Side-chain preferences of a minibinder against a GNAT acetyltransferase

The target is a GNAT-family acetyltransferase from the Terrabacteria group, and the sequence used may represent one domain of the protein. The site combines helix, strand and loop residues, with both hydrophobic and charged side chains. All structures and outcomes described here are computed, and none has been confirmed by experiment.

Target sequence: MQIITYQEKYKQQIIDLILGIQNNEAKINLSLEEQPDLLDIPTCYEKDGGEFWLAVEGDTLIGTLALMNKGNGNAVLKKGFVRADYRKQGILGKLYATLQEFAKEQGLTTFVFDTPSVATNCHSFFEKRGYRRITKYELPFPYEYPDRDSYLYMIQQ

Starting binder, 67 residues: MSKEEYEEWAERRKKELAKEIEEVHRQIAEAKARGASEEELRRLKERLHELHEAYFPLLDFELTMRY

Folding the sequences together gives this model.
Amino acid sequence: MQIITYQEKYKQQIIDLILGIQNNEAKINLSLEEQPDLLDIPTCYEKDGGEFWLAVEGDTLIGTLALMNKGNGNAVLKKGFVRADYRKQGILGKLYATLQEFAKEQGLTTFVFDTPSVATNCHSFFEKRGYRRITKYELPFPYEYPDRDSYLYMIQQ
Amino acid sequence: MSKEEYEEWAERRKKELAKEIEEVHRQIAEAKARGASEEELRRLKERLHELHEAYFPLLDFELTMRY
């Protein structure tokens, strides 16, 4: 298993993994059109100083985690997904550690993300790492997200 | 309840909830197609949320849900 940055050859696998987890497993019915960032990952993530990481085994995509750079040391975490049969093997932790090394090199000290309020299993990963739930009034920068009954989380380091 | 009994219950319950969630999605699509009121759509979306509240804890997620 390797952690790499985005490559075009994985684009369709990324879309299939993410939409499959969102729609086939979680049944949230979230369309690709509602996630146009997946159609142009270089522009949406890499152009402004973010990055999109892939966990791969051979040529097979296993997981994703991404970071948007919002300027002034601020970042947004997005697209954290791990294939069902690879969960609980520390893959998300390795993706996050790689993201943290990158963020440190880029001078990013404030991380924000949103997640569905019903996704309580996802909350614990970040809460164990020091993230706290915030209100939208505590956001330190403009951040638009689909408000589908979501919680906001933040850490400042 | 034994671990085996819980796992069987959980798997059965997941299948039941998944069918209900899929049905509500179909109802939302049909309602939109016929120009249903915002109130009817809101009620369907509220029902969907209730089903998701019961469904998500049964999933074996570590961290998987961000759009």

The site takes in target residues I21 to L30, L77 to K88 and F113 to F126, together with R148 to S150. The binder approaches it with two helices and a C-terminal loop, or tail. Each trial mutates the baseline, meaning the best design so far, which is initially the starting binder.

In trial 1, assuming the binder acquires H52F+Y55Q+D60Q, the complex is predicted to be less stable. In the baseline, H52 and Y55 of the second helix hydrogen-bond to the target backbone at K27 and E25 respectively, and D60 in the tail forms a salt bridge with target K88. Phenylalanine cannot make the histidine's bond, and glutamine supplies neither a ring nor a charge. The variant cannot be placed reliably on the target, so these remain possible causes only. The baseline stands.

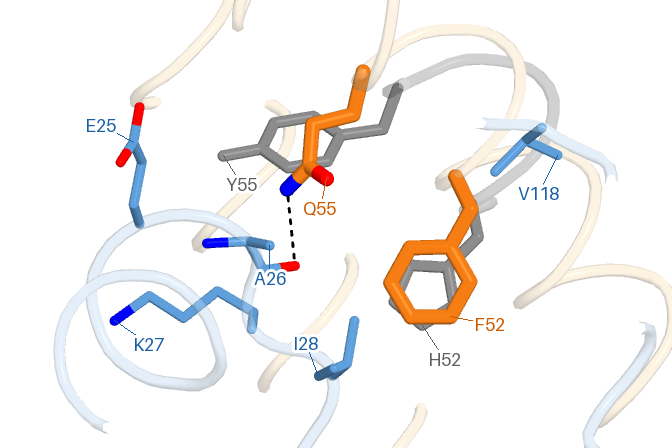
H52F and Y55Q near target E25, A26, K27 and I28, with old side chains in gray, new ones in orange and target residues in blue. The close-ups each come from a single predicted structure, whose polar contacts are dashed; the text goes by what most predictions agree on, which may be fewer bonds.

Carrying H25F+F61I+T64E in trial 2, the binder is predicted to bind better than the baseline. On the first helix, F25 gives up the histidine's hydrogen bond to the backbone of target K27 but lies against I28 as well as N29. In the tail, I61 trades contact with target E25 and R87 for I21, keeps A26, and bonds through its backbone to N121. E64 rests on target F81, which threonine only grazed. Binder Y67 gains a backbone hydrogen bond to target K78, while binder R66 loses its salt bridge to D114. Closer packing may explain the gain, though no single mutation can be credited. All three enter the baseline.

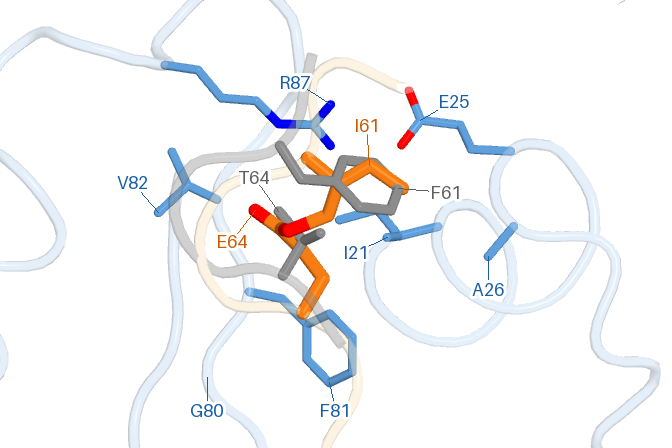
T64E and F61I among target I21, E25, A26, F81 and R87.

Relative to this baseline, I61Q in trial 3 weakens the predicted association. Glutamine retains the backbone hydrogen bond to target N121 but loses the isoleucine's packing against target I21 and A26. A polar amide probably suits these nonpolar neighbours poorly, and I61 is kept.

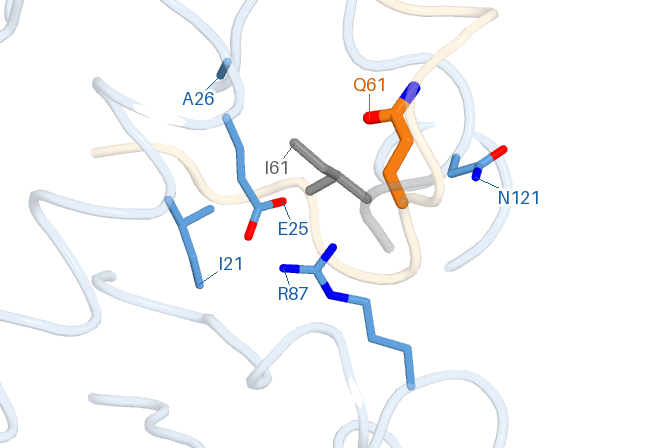
I61Q beside target I21, A26 and N121.

In trial 4, E22K+H49F+Y55H renders the modelled binder far less sticky toward the target. Binder E22 had paired with target K27, H49 had hydrogen-bonded to target D149, and Y55 had covered target A26 and K27 while bonding to the E25 backbone. The mutations put a positive charge opposite a lysine, remove a hydrogen-bonding group and shorten an aromatic side chain. No dependable pose emerges to separate these effects, and the set is discarded.

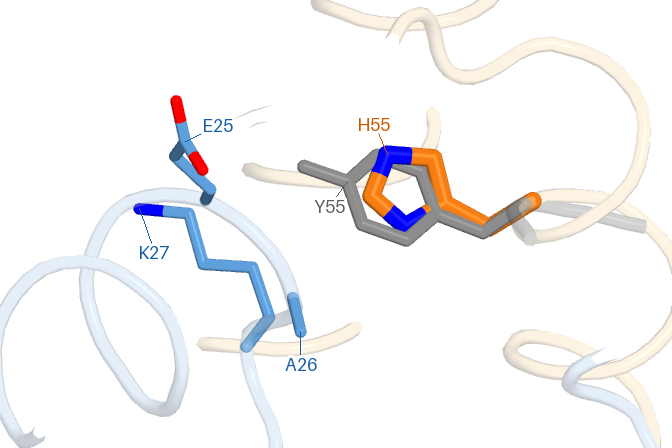
Y55H near target E25, A26 and K27, with the variant laid onto the earlier design's pose.

If A18I+F25M+I61L is introduced, as in trial 5, the forecast for binding is impairment. Binder I18 leans on target K27 more than alanine did, but M25 holds only N29 and lets go of I28. Binder L61 moves from target I21 and A26 to E25, and loses the backbone bond to N121. The lost hydrophobic contacts may outweigh the new one, and the baseline is unchanged.

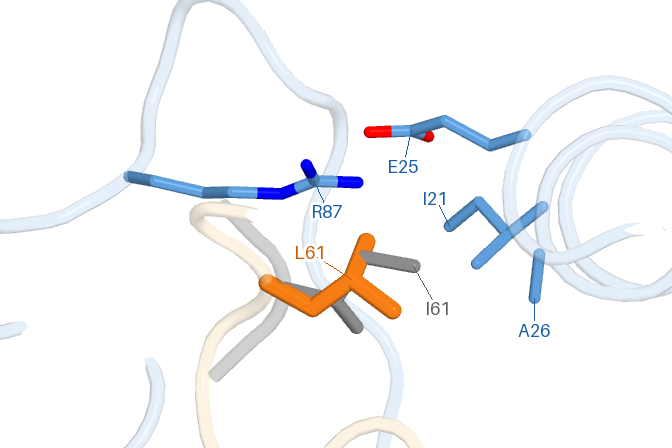
I61L with target I21, E25, A26 and R87.

In a word, the predicted effect of Y67F in trial 6 is neutral. The binder's terminal residue still touches target P146 and keeps its backbone hydrogen bond to K78, although contact with L30 lapses. The hydroxyl therefore seems to contribute little in this setting. Without a gain, tyrosine stays.

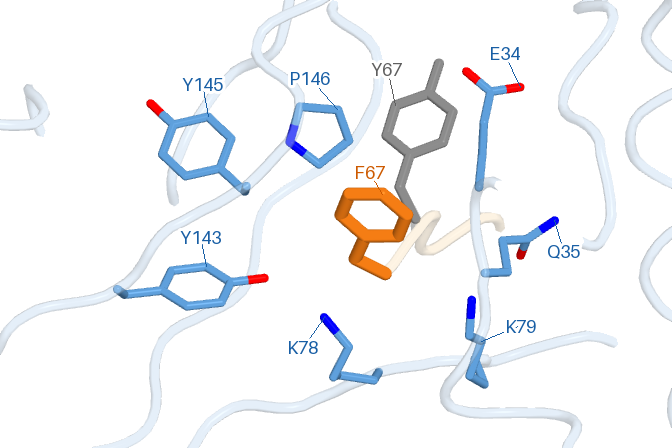
Y67F near target K78, K79 and P146.

Assuming the binder acquires L59T in trial 7, the complex is expected to be about as stable as before. Leucine only brushes target E25 and A26, and threonine only brushes E25, so this tail position appears to bear little load. Elsewhere, binder E64, M65 and R66 gain contacts while F56 and I61 lose some. L59 is retained.

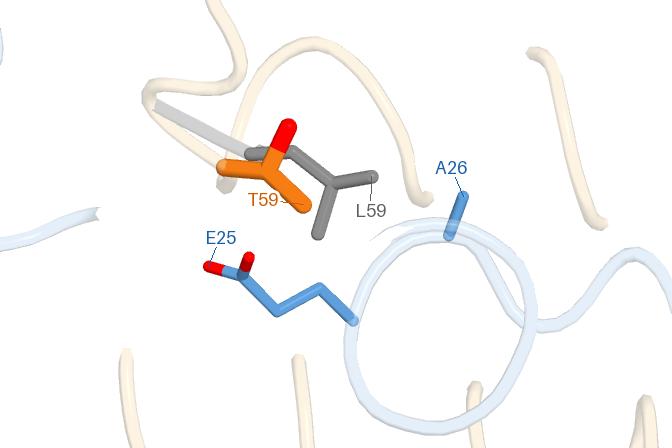
L59T next to target E25 and A26.

Carrying Y55R+D60S+R66Y in trial 8, the binder is predicted to bind far worse than the baseline. R55 preserves the hydrogen bond to the target E25 backbone but not the ring's packing over A26 and K27. S60 keeps a backbone bond to target R87 but cannot form the salt bridge with K88. Y66 reaches target Q22, I28 and P116, where arginine had been only loosely engaged. The losses at 55 and 60 are plausible causes, although the tyrosine may share responsibility. None is carried forward.

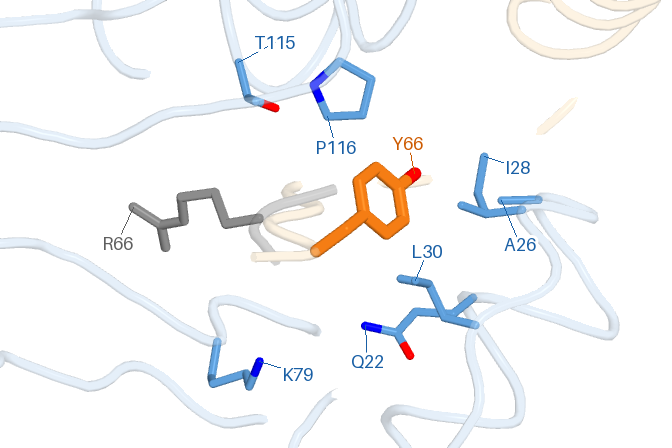
R66Y among target Q22, I28 and P116.

Relative to the baseline, R66M in trial 9 strengthens the predicted association. Arginine, lacking its original salt bridge, merely skirts target Q22, K78, K79 and D114. Methionine settles against target P116 and makes a backbone hydrogen bond to Q22. Neighbouring contacts shift both ways, with binder Y67 gaining target T115 and binder I61 losing target I21. A flexible, uncharged chain probably fits here better than an unpaired charge. R66M joins the baseline.

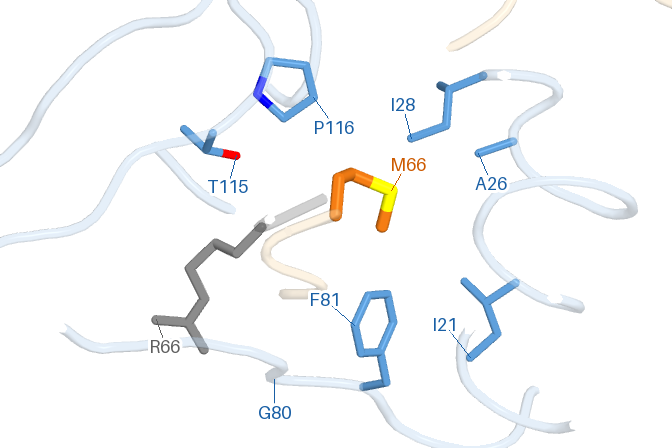
R66M surrounded by target I21, A26, F81 and P116.

In trial 10, Y67H makes the modelled binder less sticky toward the target. Histidine keeps target L30 and D114, adds P146, and gains hydrogen bonds to D114 and, through its backbone, to K79. However, it loses the tyrosine's contact with T115 and P116. Since phenylalanine was tolerated earlier, a larger, more hydrophobic ring may matter more than extra polar bonds. Y67 remains.

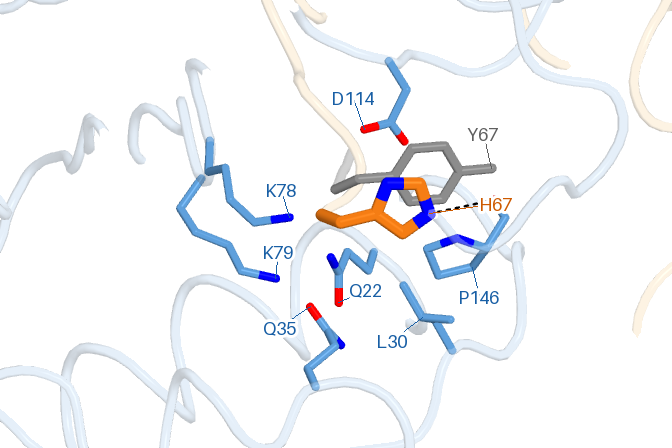
Y67H with target L30, K79, D114 and P146.

If E62D is introduced, as in trial 11, the forecast for binding is improvement. Glutamate lay against target R87 and hydrogen-bonded to the K88 backbone, whereas aspartate lacks that bond but nestles against both residues. Binder E64 gains contact with target I21 and R87, and L63 with N121, while H52, F56 and I61 give up contacts. The shorter acid may seat the tail more favorably while keeping negative charge beside this basic loop. E62D enters the baseline.

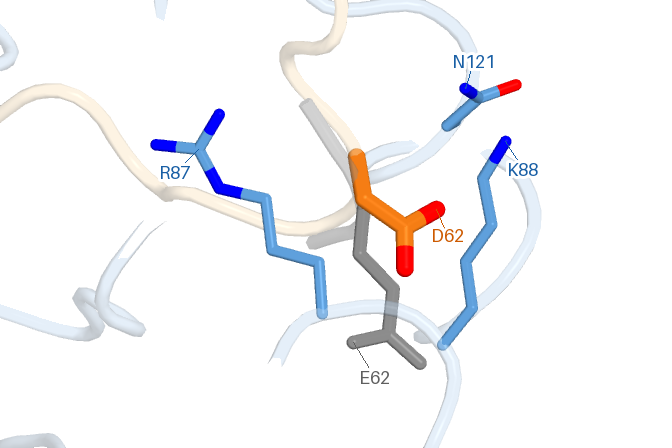
E62D beside target R87 and K88.

Summed up in a word, the prediction for E64K in trial 12 is worse. Binder E64 now packs against target I21, F81 and R87, hydrogen-bonds to the V82 backbone and forms a salt bridge with R87. Lysine abandons these for target L92, C122 and F125, while binder L63 loses L92, N121 and F125. The charge reversal apparently breaks the ion pair and displaces the neighbouring leucine from a hydrophobic patch. E64 is kept.

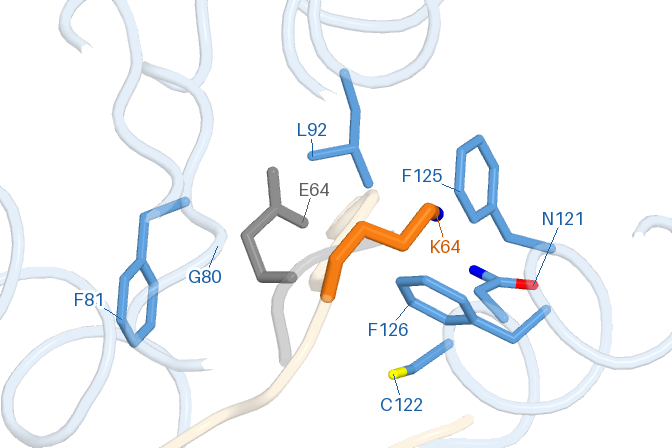
E64K near target F81, L92, C122 and F125.

Assuming the binder acquires M66R in trial 13, the complex is predicted to be far less stable. Methionine by this stage sits among target I21, A26, F81 and P116. Arginine retains only P116 of these and turns toward I28 and R148, bonding to the R148 backbone but bringing like charges together. Lost hydrophobic packing and repulsion are the likely costs, in agreement with trial 9, and M66 stays.

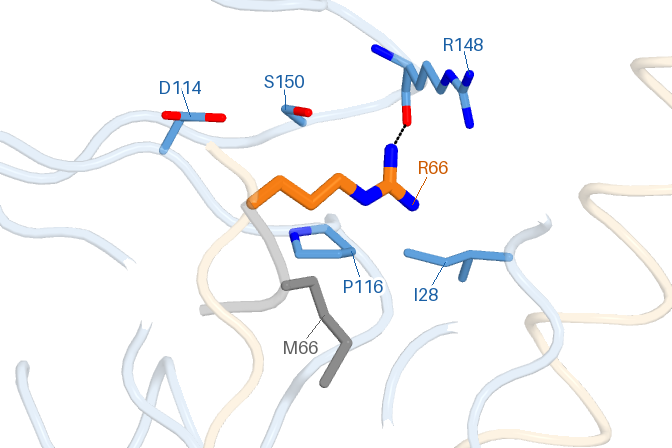
M66R near target I28, P116 and R148, with the old binder laid onto the new pose.

Carrying F56A in trial 14, the binder is expected to bind far worse than the baseline. The phenylalanine on the second helix spans target A26, I28 and V118, whereas alanine reaches only V118. Binder H52 also slips off target I28, and its new hydrogen bond to D149 does not compensate. The ring appears to be a hydrophobic anchor between two target segments, and it is retained.

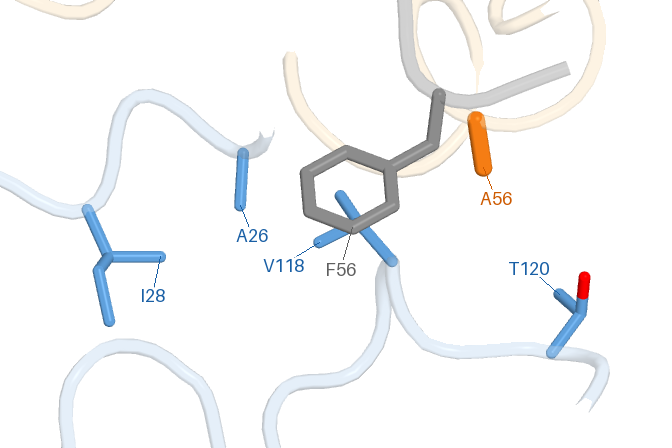
F56A facing target A26, I28 and V118.

Relative to the baseline, F56L+L59S+M66Y in trial 15 greatly weakens the predicted association. Like alanine, L56 touches only target V118, and S59 loses the contact that leucine now makes with A26. Y66 keeps target A26, P116 and the backbone bond to Q22, but exchanges I21 and F81 for I28 and A119. Losing the ring at 56 could suffice, given trial 14, although the other mutations may contribute. The baseline holds.

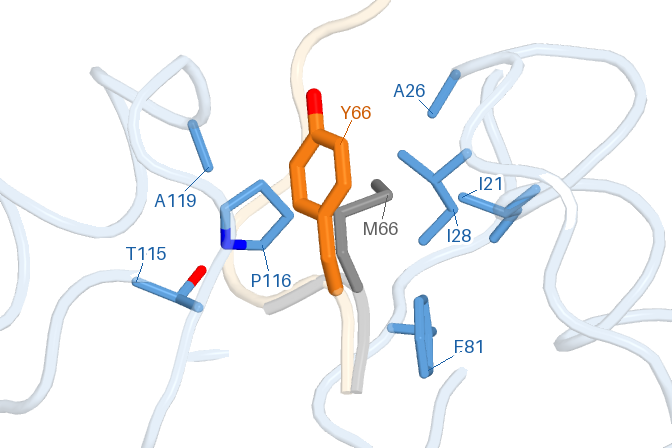
M66Y among target I21, A26, I28, F81 and P116.

In trial 16, E22D leaves the modelled binder far less sticky toward the target. Both acids form a salt bridge with target K27, and otherwise binder F56 gains target A119 while L63 loses N121. These contacts do not explain so large a drop. Glutamate's longer reach or greater helix propensity might matter, and E22 is kept.

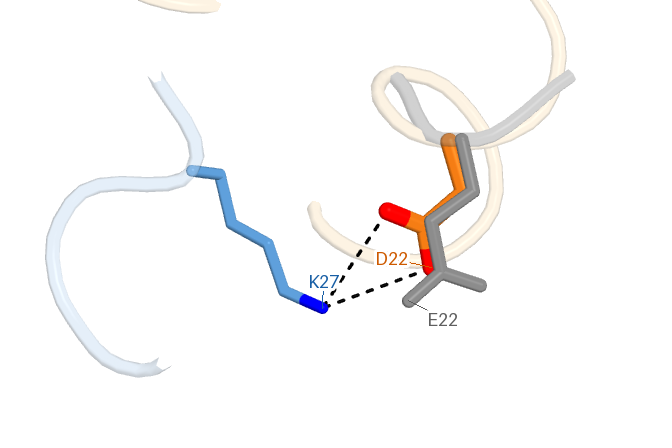
E22D opposite target K27.

The best design overall is that of trial 11, which carries H25F+F61I+E62D+T64E+R66M. It is predicted to bind far better than the starting binder, and its interface is modelled with confidence.

Final binder: MSKEEYEEWAERRKKELAKEIEEVFRQIAEAKARGASEEELRRLKERLHELHEAYFPLLDIDLEMMY

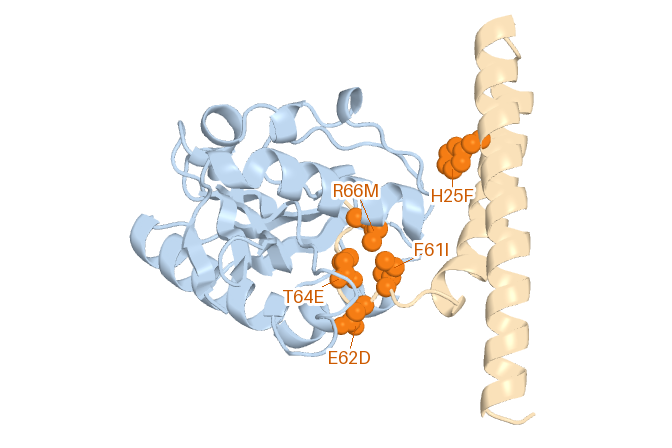
The whole final complex, with the target in pale blue, the binder in pale orange and side chains that differ from the start as orange spheres.

Against this target, the predictions favor helices that clasp the segment from E25 to N29 and a tail that combines hydrophobic packing with acidic side chains. On the binder's helices, the clearest preferences are for phenylalanine at 56, across target A26, I28 and V118, and glutamate at 22, opposite K27. Binder F25, H49, H52 and Y55, along with D60 in the tail, also make contacts worth preserving, although they were changed only in combinations.

In the tail, the predictions favor isoleucine over glutamine at 61, aspartate at 62 and glutamate at 64 beside the target's R87 and K88, methionine at 66, and tyrosine or phenylalanine at 67. Binder L63 and M65, never mutated, cover hydrophobic target residues including L92, F125, L77 and F126, while position 59 tolerates threonine. The changes to avoid are positive charge at 64 or 66, a smaller side chain at 56, a shorter acid at 22 and histidine at 67.